Student: The target is 2-amino-4-hydroxy-6-hydroxymethyldihydropteridine diphosphokinase from Prevotellaceae: MEKTNEHIITACVGTNVDHQSNITKAREILDSTFADCRFSRVMQTLPIGMENTNVRFANMLVVFKSTFDTEEVVSTLKHIEALCGDTRIARRRGEIVMDIDMLKYDEERFHLSDWQRHYVKALMEEMQLLQLTNV

The starting nanobody, numbered sequentially like the target, is: QVQLVESGGGLVRTGGSLRLSCAASGSLGGLYRAKWYRQAPGLQREWIATIYVLGQVDYASSVEGRFTGSRENEETVYLYLNNLEPEDTAVYYCEVFSVILFRTYWGQGTQVTVSS

Co-folded model of the target and the binder:
């Protein structure tokens, strides 16, 4: 009964190194782990508040289904970051190989300040606005 | 180098059942997604089922309720075919993506023939 309930999750994905390779890896691993993945287009963004801004991020959103609860989803996403090669050592060098954060679990929102970021708003509208504008 | 081998195909009458297996010749690292496909002569390859890394299974509408996919150990994936119909006649293939190896493997297929 509880084991068959599916939830709909939205997460954001980001990397500032080897964009195409790391986004491709993230897509494949996410698509293999969770059901019904839908991916947004990728946007290039600049890091907020960094003076040495030659480093760009690639960001996308993913929407997927899972029977996991919120803790299990977050734990799985952190495991996927590591499988993509993200490490504390790389982050100390300023390299964010893979960052995947849950933004929404069914109707519950997470990382509320991130919802105000321009790329999140734009990609959320592209993926979810079709449902809202059809009303 | 990992190779996948499908087995369990054969000749069966309408309404019959078969169990297909897809076994890896080496370690897949325990984290893998499997898909089953089939291809009848002259037709395009058809997706049948996806068995996700964490155990959820999705099915094509043409087989839902009749076929069951499962992972029963780290090296073998199964597809249980029930209530078989002549239209299910095809070569059945497994495809495995290993998360650890970041690589996709295909089997060579196993023939299923359903007679009326």
């Amino acid at each position: 009964m509880e084991k068959t309930n599916e939830h709909i999750i939205t997460a954001c994905v980001g990397t500032n190194v080897d964009h195409q390779s790391n986004i491709t890896k993230a897509r494949e691993i996410l698509d293999s782990t969770f059901a019904d993945c839908r991916f947004s287009r990728v946007m290039q963004t600049l890091p907020i508040g960094m003076e040495n801004t030659n480093v760009r991020f690639a960001n996308m959103l993913v929407v997927f289904k899972s029977t996991f609860d919120t803790e299990e989803v977050v734990s799985t996403l952190k495991h996927i970051e590591a499988l993509c090669g993200d490490t504390r050592i790389a982050r100390r060098r300023g390299e964010i190989v893979m960052d995947i954060d849950m933004l929404k679990y069914d109707e519950e929102r997470f990382h509320l300040s991130d919802w105000q970021r321009h790329y999140v708003k734009a990609l959320m509208e592209e993926m979810q606005l079709l449902q809202l504008t059809n009303v | 180098q990992v190779q996948l081998v499908e087995s369990g195909g054969g000749l069966v009458r309408t309404g019959g059942s078969l169990r297909l297996s897809c076994a890896a010749s080496g370690s897949l690292g325990g984290l893998y997604r499997a898909k089953w496909y089939r291809q009848a002569p002259g037709l395009q390859r058809e997706w049948i089922a996806t068995i996700y890394v964490l155990g959820q299974v999705d099915y094509a509408s043409s087989v839902e309720g009749r076929f069951t996919g499962s992972r029963e150990n780290e090296e073998t994936v199964y597809l249980y075919l029930n209530n078989l119909e002549p239209e299910d006649t095809a070569v059945y293939y497994c495809e495995v993506f290993s998360v650890i190896l970041f690589r996709t493997y295909w089997g060579q297929g196993t023939q299923v023939t359903v007679s009326s």

Tutor: All structures and binding effects here are predictions from computer models, not measurements.

Student: What does Arg33Tyr + Tyr52Gln do to the nanobody?

Tutor: It is predicted to destabilize the complex greatly. Arg33, in CDR1, forms a salt bridge with target Glu28 and a hydrogen bond with Ser32, while Tyr52, in CDR2, lies against target Thr33, Phe34 and Ala35. Losing the charge or the ring could matter, but the variant has no reliable pose to show which.

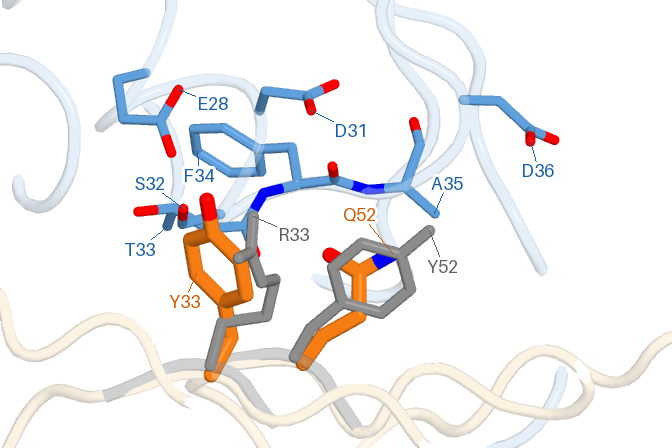
Arg33Tyr + Tyr52Gln overlaid on the earlier pose near target Glu28 and Asp31 to Asp36, with old side chains gray, new ones orange and target residues blue. Here and below, any dashes link polar atoms that lie close in one sampled model; the discussion ignores those that don't recur across predictions.

Student: How about Tyr52Met + Asp58Leu?

Tutor: Predicted stability is essentially unchanged. Met52 touches target Ser32 and Phe34, giving up Thr33 and Ala35, and the binder's Val53 also loses Thr33. Leu58 makes no lasting contact but removes a negative charge near target Asp36, so less repulsion may offset poorer packing.

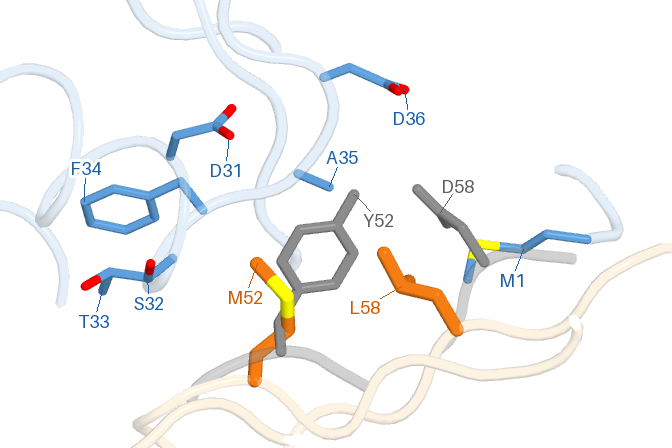
Tyr52Met + Asp58Leu beside target Asp31 to Asp36.

Student: And Phe102Trp?

Tutor: That is predicted to destabilize the complex. Phe102, in CDR3, rests on the target's helical residues Lys25, Glu28 and Ile29. Tryptophan may be too bulky there, though its placement is uncertain.

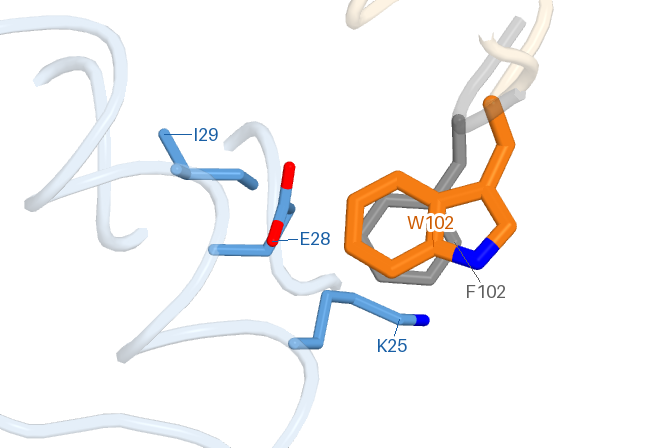
Phe102Trp with target Lys25, Glu28 and Ile29.

Student: What happens with Leu54Asn + Gln56Arg?

Tutor: A large destabilization is predicted. In CDR2, Leu54 sits against target Thr33 and Phe68, and Gln56 hydrogen-bonds to target Glu6. Polar asparagine may suit that largely nonpolar patch poorly. Arginine could in principle pair with Glu6, but no dependable pose emerges.

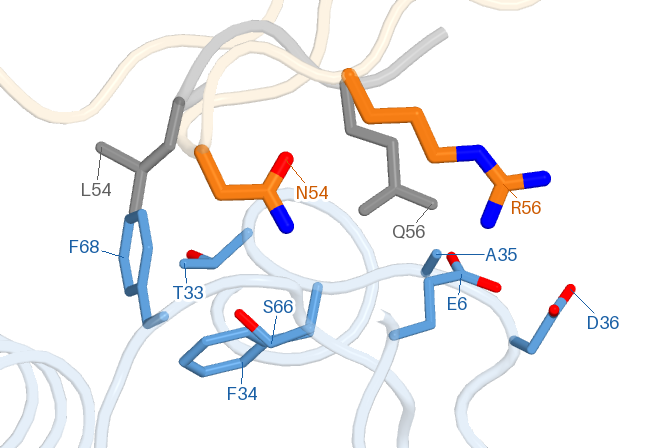
Leu54Asn + Gln56Arg near target Glu6, Thr33 and Phe68.

Student: What about Leu28Val + Tyr52Arg?

Tutor: The pair is predicted to destabilize the complex. The binder's Leu28 has no persistent target contact, so suspicion falls on trading the ring at 52 for a flexible, charged chain. The new contacts are unresolved, however.

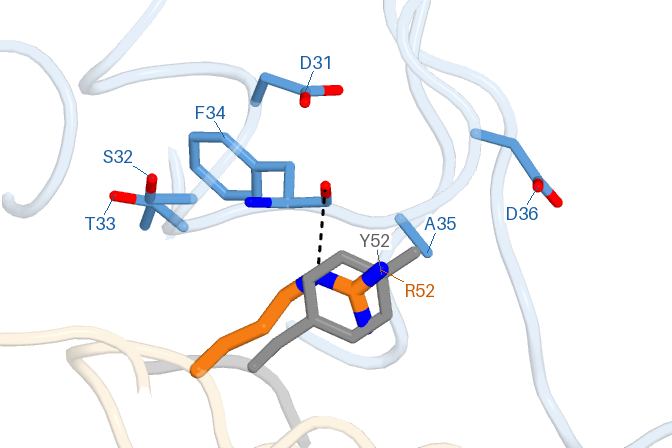
Tyr52Arg near target Thr33, Phe34 and Ala35.

Student: And Tyr52Trp + Val99Phe?

Tutor: Together they are predicted to destabilize the complex severely. Val99, in CDR3, touches target Ile29. Both replacements add bulk where side chains already meet the target, so crowding is plausible, though no trustworthy pose confirms it.

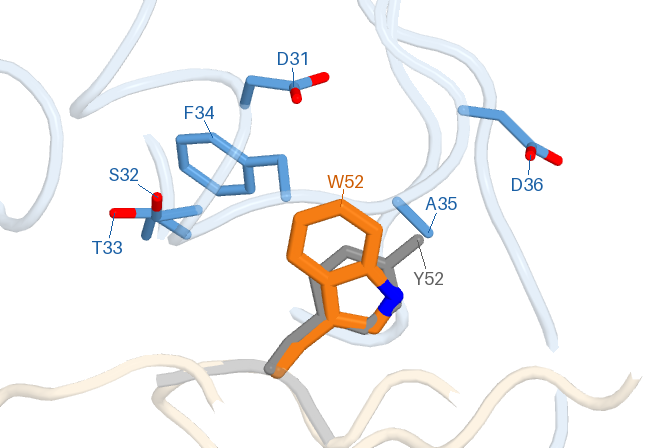
Tyr52Trp overlaid on the earlier pose beside target Asp31 to Asp36.

Student: How does Val53Arg + Phe97Val fare?

Tutor: It is predicted to be strongly destabilizing. Val53 nestles against target Ser32 and Thr33, with a backbone-to-backbone hydrogen bond to Ser32, and Phe97, in CDR3, covers target Glu28 and Ser32. The variant cannot be placed reliably, but a long arginine and a small valine could each spoil the fit around that serine.

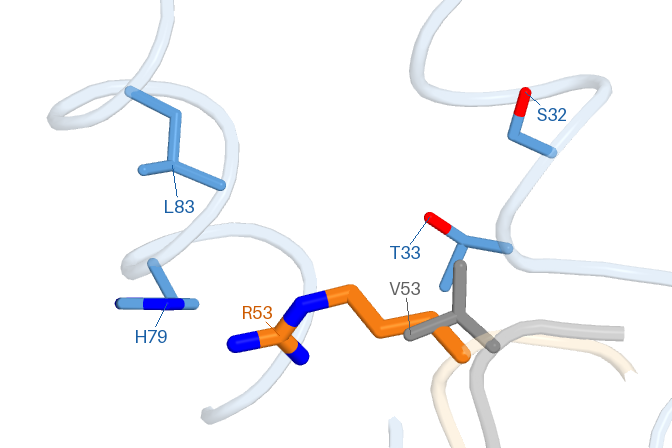
Val53Arg near target Ser32, Thr33, His79 and Leu83.

Student: What does Tyr52Arg + Gln56Glu do?

Tutor: The prediction is that it destabilizes the complex. Besides losing the ring at 52, it puts an acid where glutamine bonds to target Glu6. Those negative charges might repel, although the geometry is uncertain.

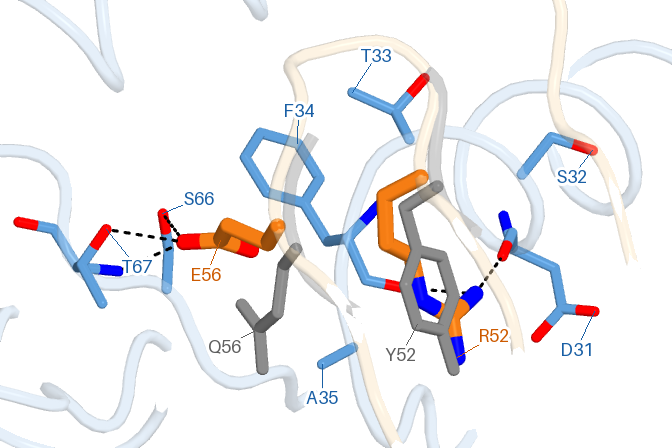
Tyr52Arg + Gln56Glu near target Thr33, Phe34, Ser66 and Thr67.

Student: And Tyr52Arg + Val99Ile?

Tutor: This is also predicted to destabilize the complex. Isoleucine keeps a branched, nonpolar side chain at the position facing target Ile29, but with arginine present and no clear pose, its own effect is unknown.

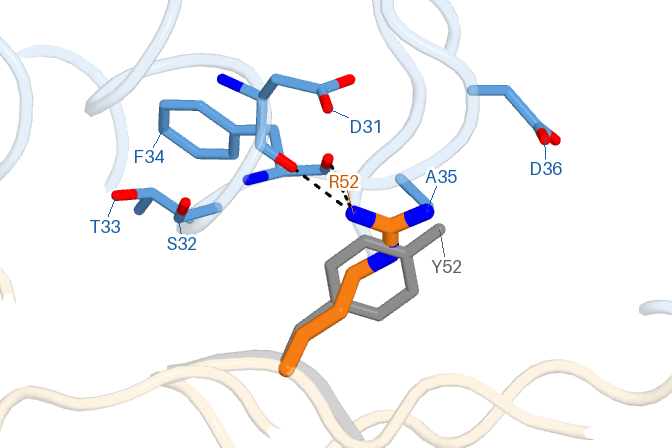
Tyr52Arg beside target Asp31 to Asp36.

Student: How about Tyr52Arg + Thr104Ser?

Tutor: Destabilization is again predicted, with the pose unresolved. The binder's Thr104 makes no lasting target contact. Arg52 fares poorly with each of these partners, which suggests it is the liability.

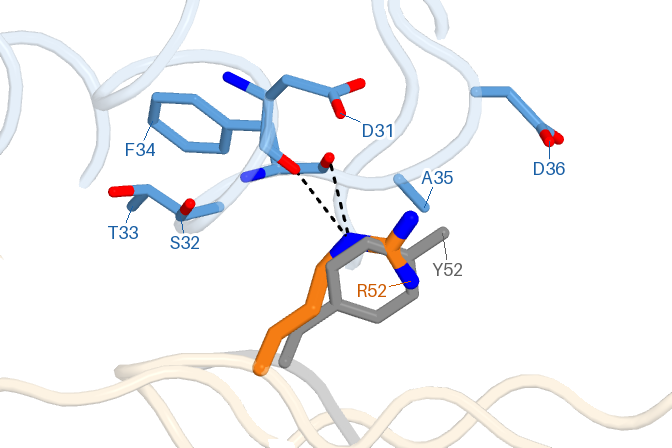
Tyr52Arg with target Ser32, Thr33, Phe34 and Ala35.

Student: What happens with Leu31Ile + Phe97Ile?

Tutor: It is predicted to destabilize the complex substantially, leaving no credible pose. Leu31, in CDR1, only grazes target His79 and Leu83, whereas Phe97 lies over target Glu28 and Ser32. Both designs lacking that ring do badly, hinting that its flat face matters, though each carries another replacement.

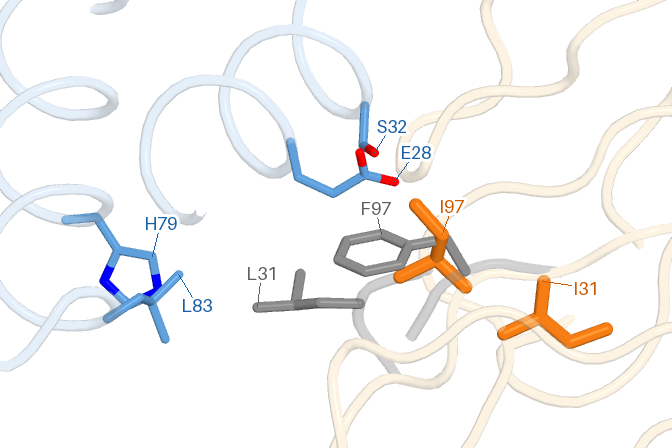
Leu31Ile + Phe97Ile overlaid on the earlier pose near target Glu28, Ser32, His79 and Leu83.

Student: And Phe102Ile?

Tutor: On its own, it is predicted to destabilize the complex sharply. Its contacts are uncertain, but isoleucine probably cannot span target Lys25, Glu28 and Ile29 as a ring does. Tryptophan costs less, so both aromatic shape and size seem to count.

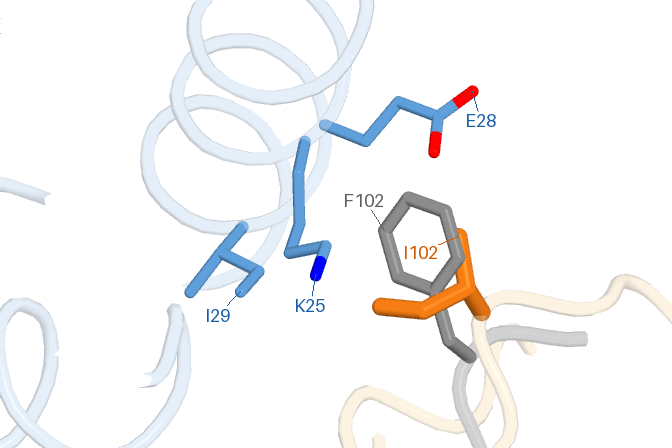
Phe102Ile with target Lys25, Glu28 and Ile29.

Student: What about Tyr52Phe + Asp58Lys?

Tutor: This is predicted to stabilize the complex, and it replaces the starting nanobody as the best design so far. Phe52 keeps the contacts with target Thr33, Phe34 and Ala35, so the hydroxyl appears dispensable. Lys58 turns a like-charge encounter with target Asp36 into a salt bridge. That is a plausible source of the gain, though neither replacement is tested alone.

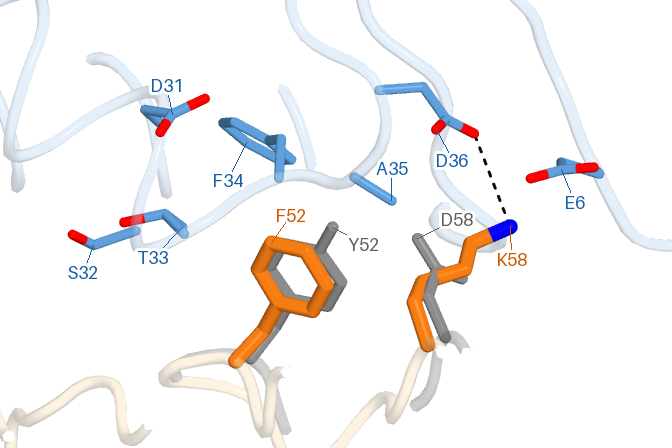
Tyr52Phe + Asp58Lys near target Glu6, Thr33, Phe34, Ala35 and Asp36.

Student: Building on that design, what does Arg33Asn + Val53Gln do?

Tutor: It is predicted to destabilize the complex heavily. In the best design so far, Arg33 touches and hydrogen-bonds to target Ser32, and Val53 meets target Ser32 and Thr33. Asparagine may fall short, and glutamine adds polarity at a close contact, but without a reliable pose these remain inferences.

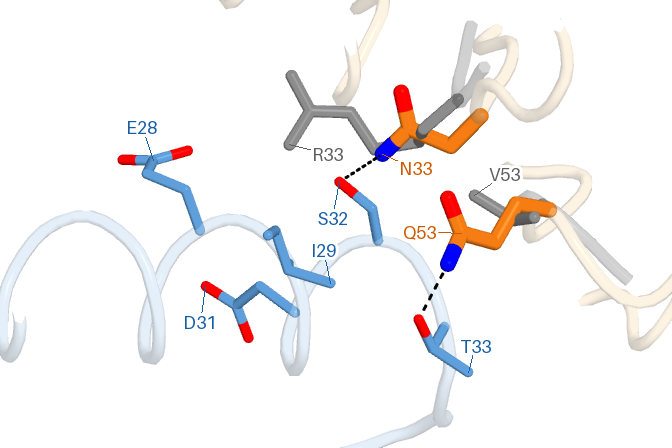
Arg33Asn + Val53Gln near target Glu28, Ser32 and Thr33.

Student: How does Val53Ile + Thr104Ser fare?

Tutor: The pair is predicted to stabilize the complex, and both replacements join Phe52 and Lys58 in the best design so far. Ile53 keeps the backbone hydrogen bond and packing with target Ser32 but loses Thr33, while Ser104 has no steady contact either. The contacts do not explain the gain.

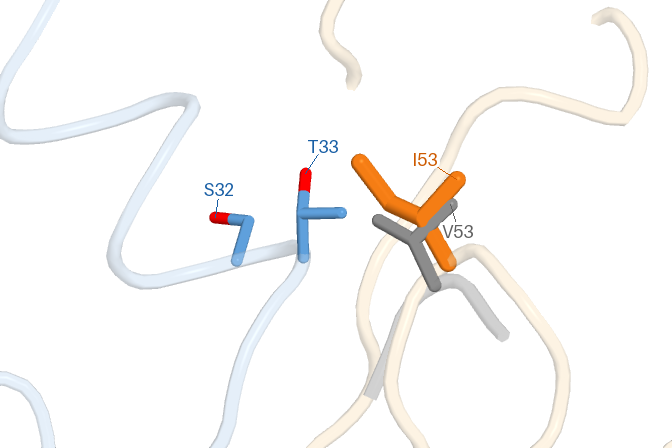
Val53Ile with target Ser32 and Thr33.

Student: And adding Leu54Ile?

Tutor: It is predicted to stabilize the complex and is kept. Ile54 retains target Thr33 and Phe68 and adds Phe34. Nearby, the binder's Ile53 picks up target Thr33, and its Gln56 regains the hydrogen bond to target Glu6 and touches Thr67. Branching closer to the backbone may seat this loop more snugly.

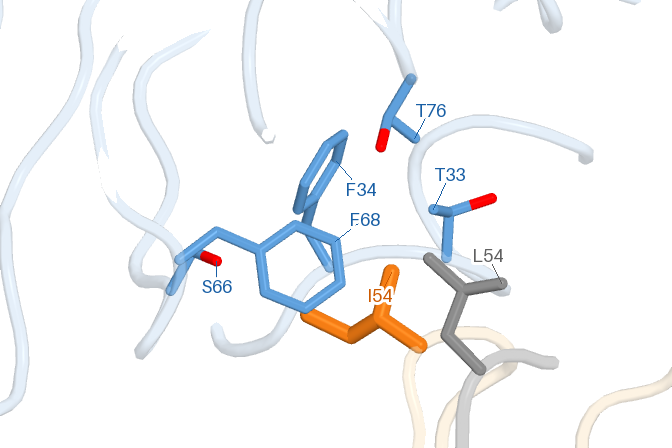
Leu54Ile near target Thr33, Phe34 and Phe68.

Student: Which design is best overall?

Tutor: The one carrying Tyr52Phe + Val53Ile + Leu54Ile + Asp58Lys + Thr104Ser. Its modelled interface is confident, and its complex is predicted to be far more stable than the starting one.

Its sequence is: QVQLVESGGGLVRTGGSLRLSCAASGSLGGLYRAKWYRQAPGLQREWIATIFIIGQVKYASSVEGRFTGSRENEETVYLYLNNLEPEDTAVYYCEVFSVILFRSYWGQGTQVTVSS

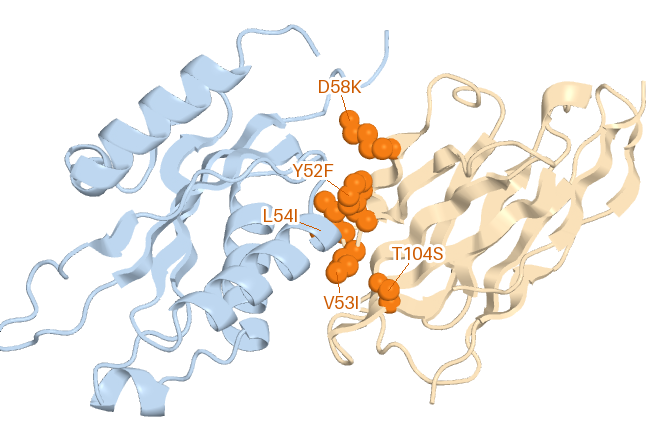
The whole final complex, with the target pale blue, the binder pale orange and side chains that differ from the start as orange spheres.

Student: What does this target want from a binder?

Tutor: The predictions favor nonpolar CDR2 side chains along target Ser32 to Ala35: phenylalanine at 52, isoleucine at 53 with its backbone bonded to Ser32, and isoleucine at 54 reaching Phe68. Beside them, Gln56 hydrogen-bonds to target Glu6, and a positive charge suits 58, where lysine finally pairs with both target Glu6 and Asp36 despite nearby target Lys65.

Against the target's helices, they favor keeping Phe102 on Lys25 and Glu28, Phe97 and Arg33 on Ser32, and compact Val99 on Ile29 and Leu83.

They disfavor tryptophan or isoleucine at 102. On evidence from paired replacements, they also argue against arginine, glutamine or tryptophan at 52, polar side chains at 53 and 54, an acid at 56 or 58, and losing the ring at 97.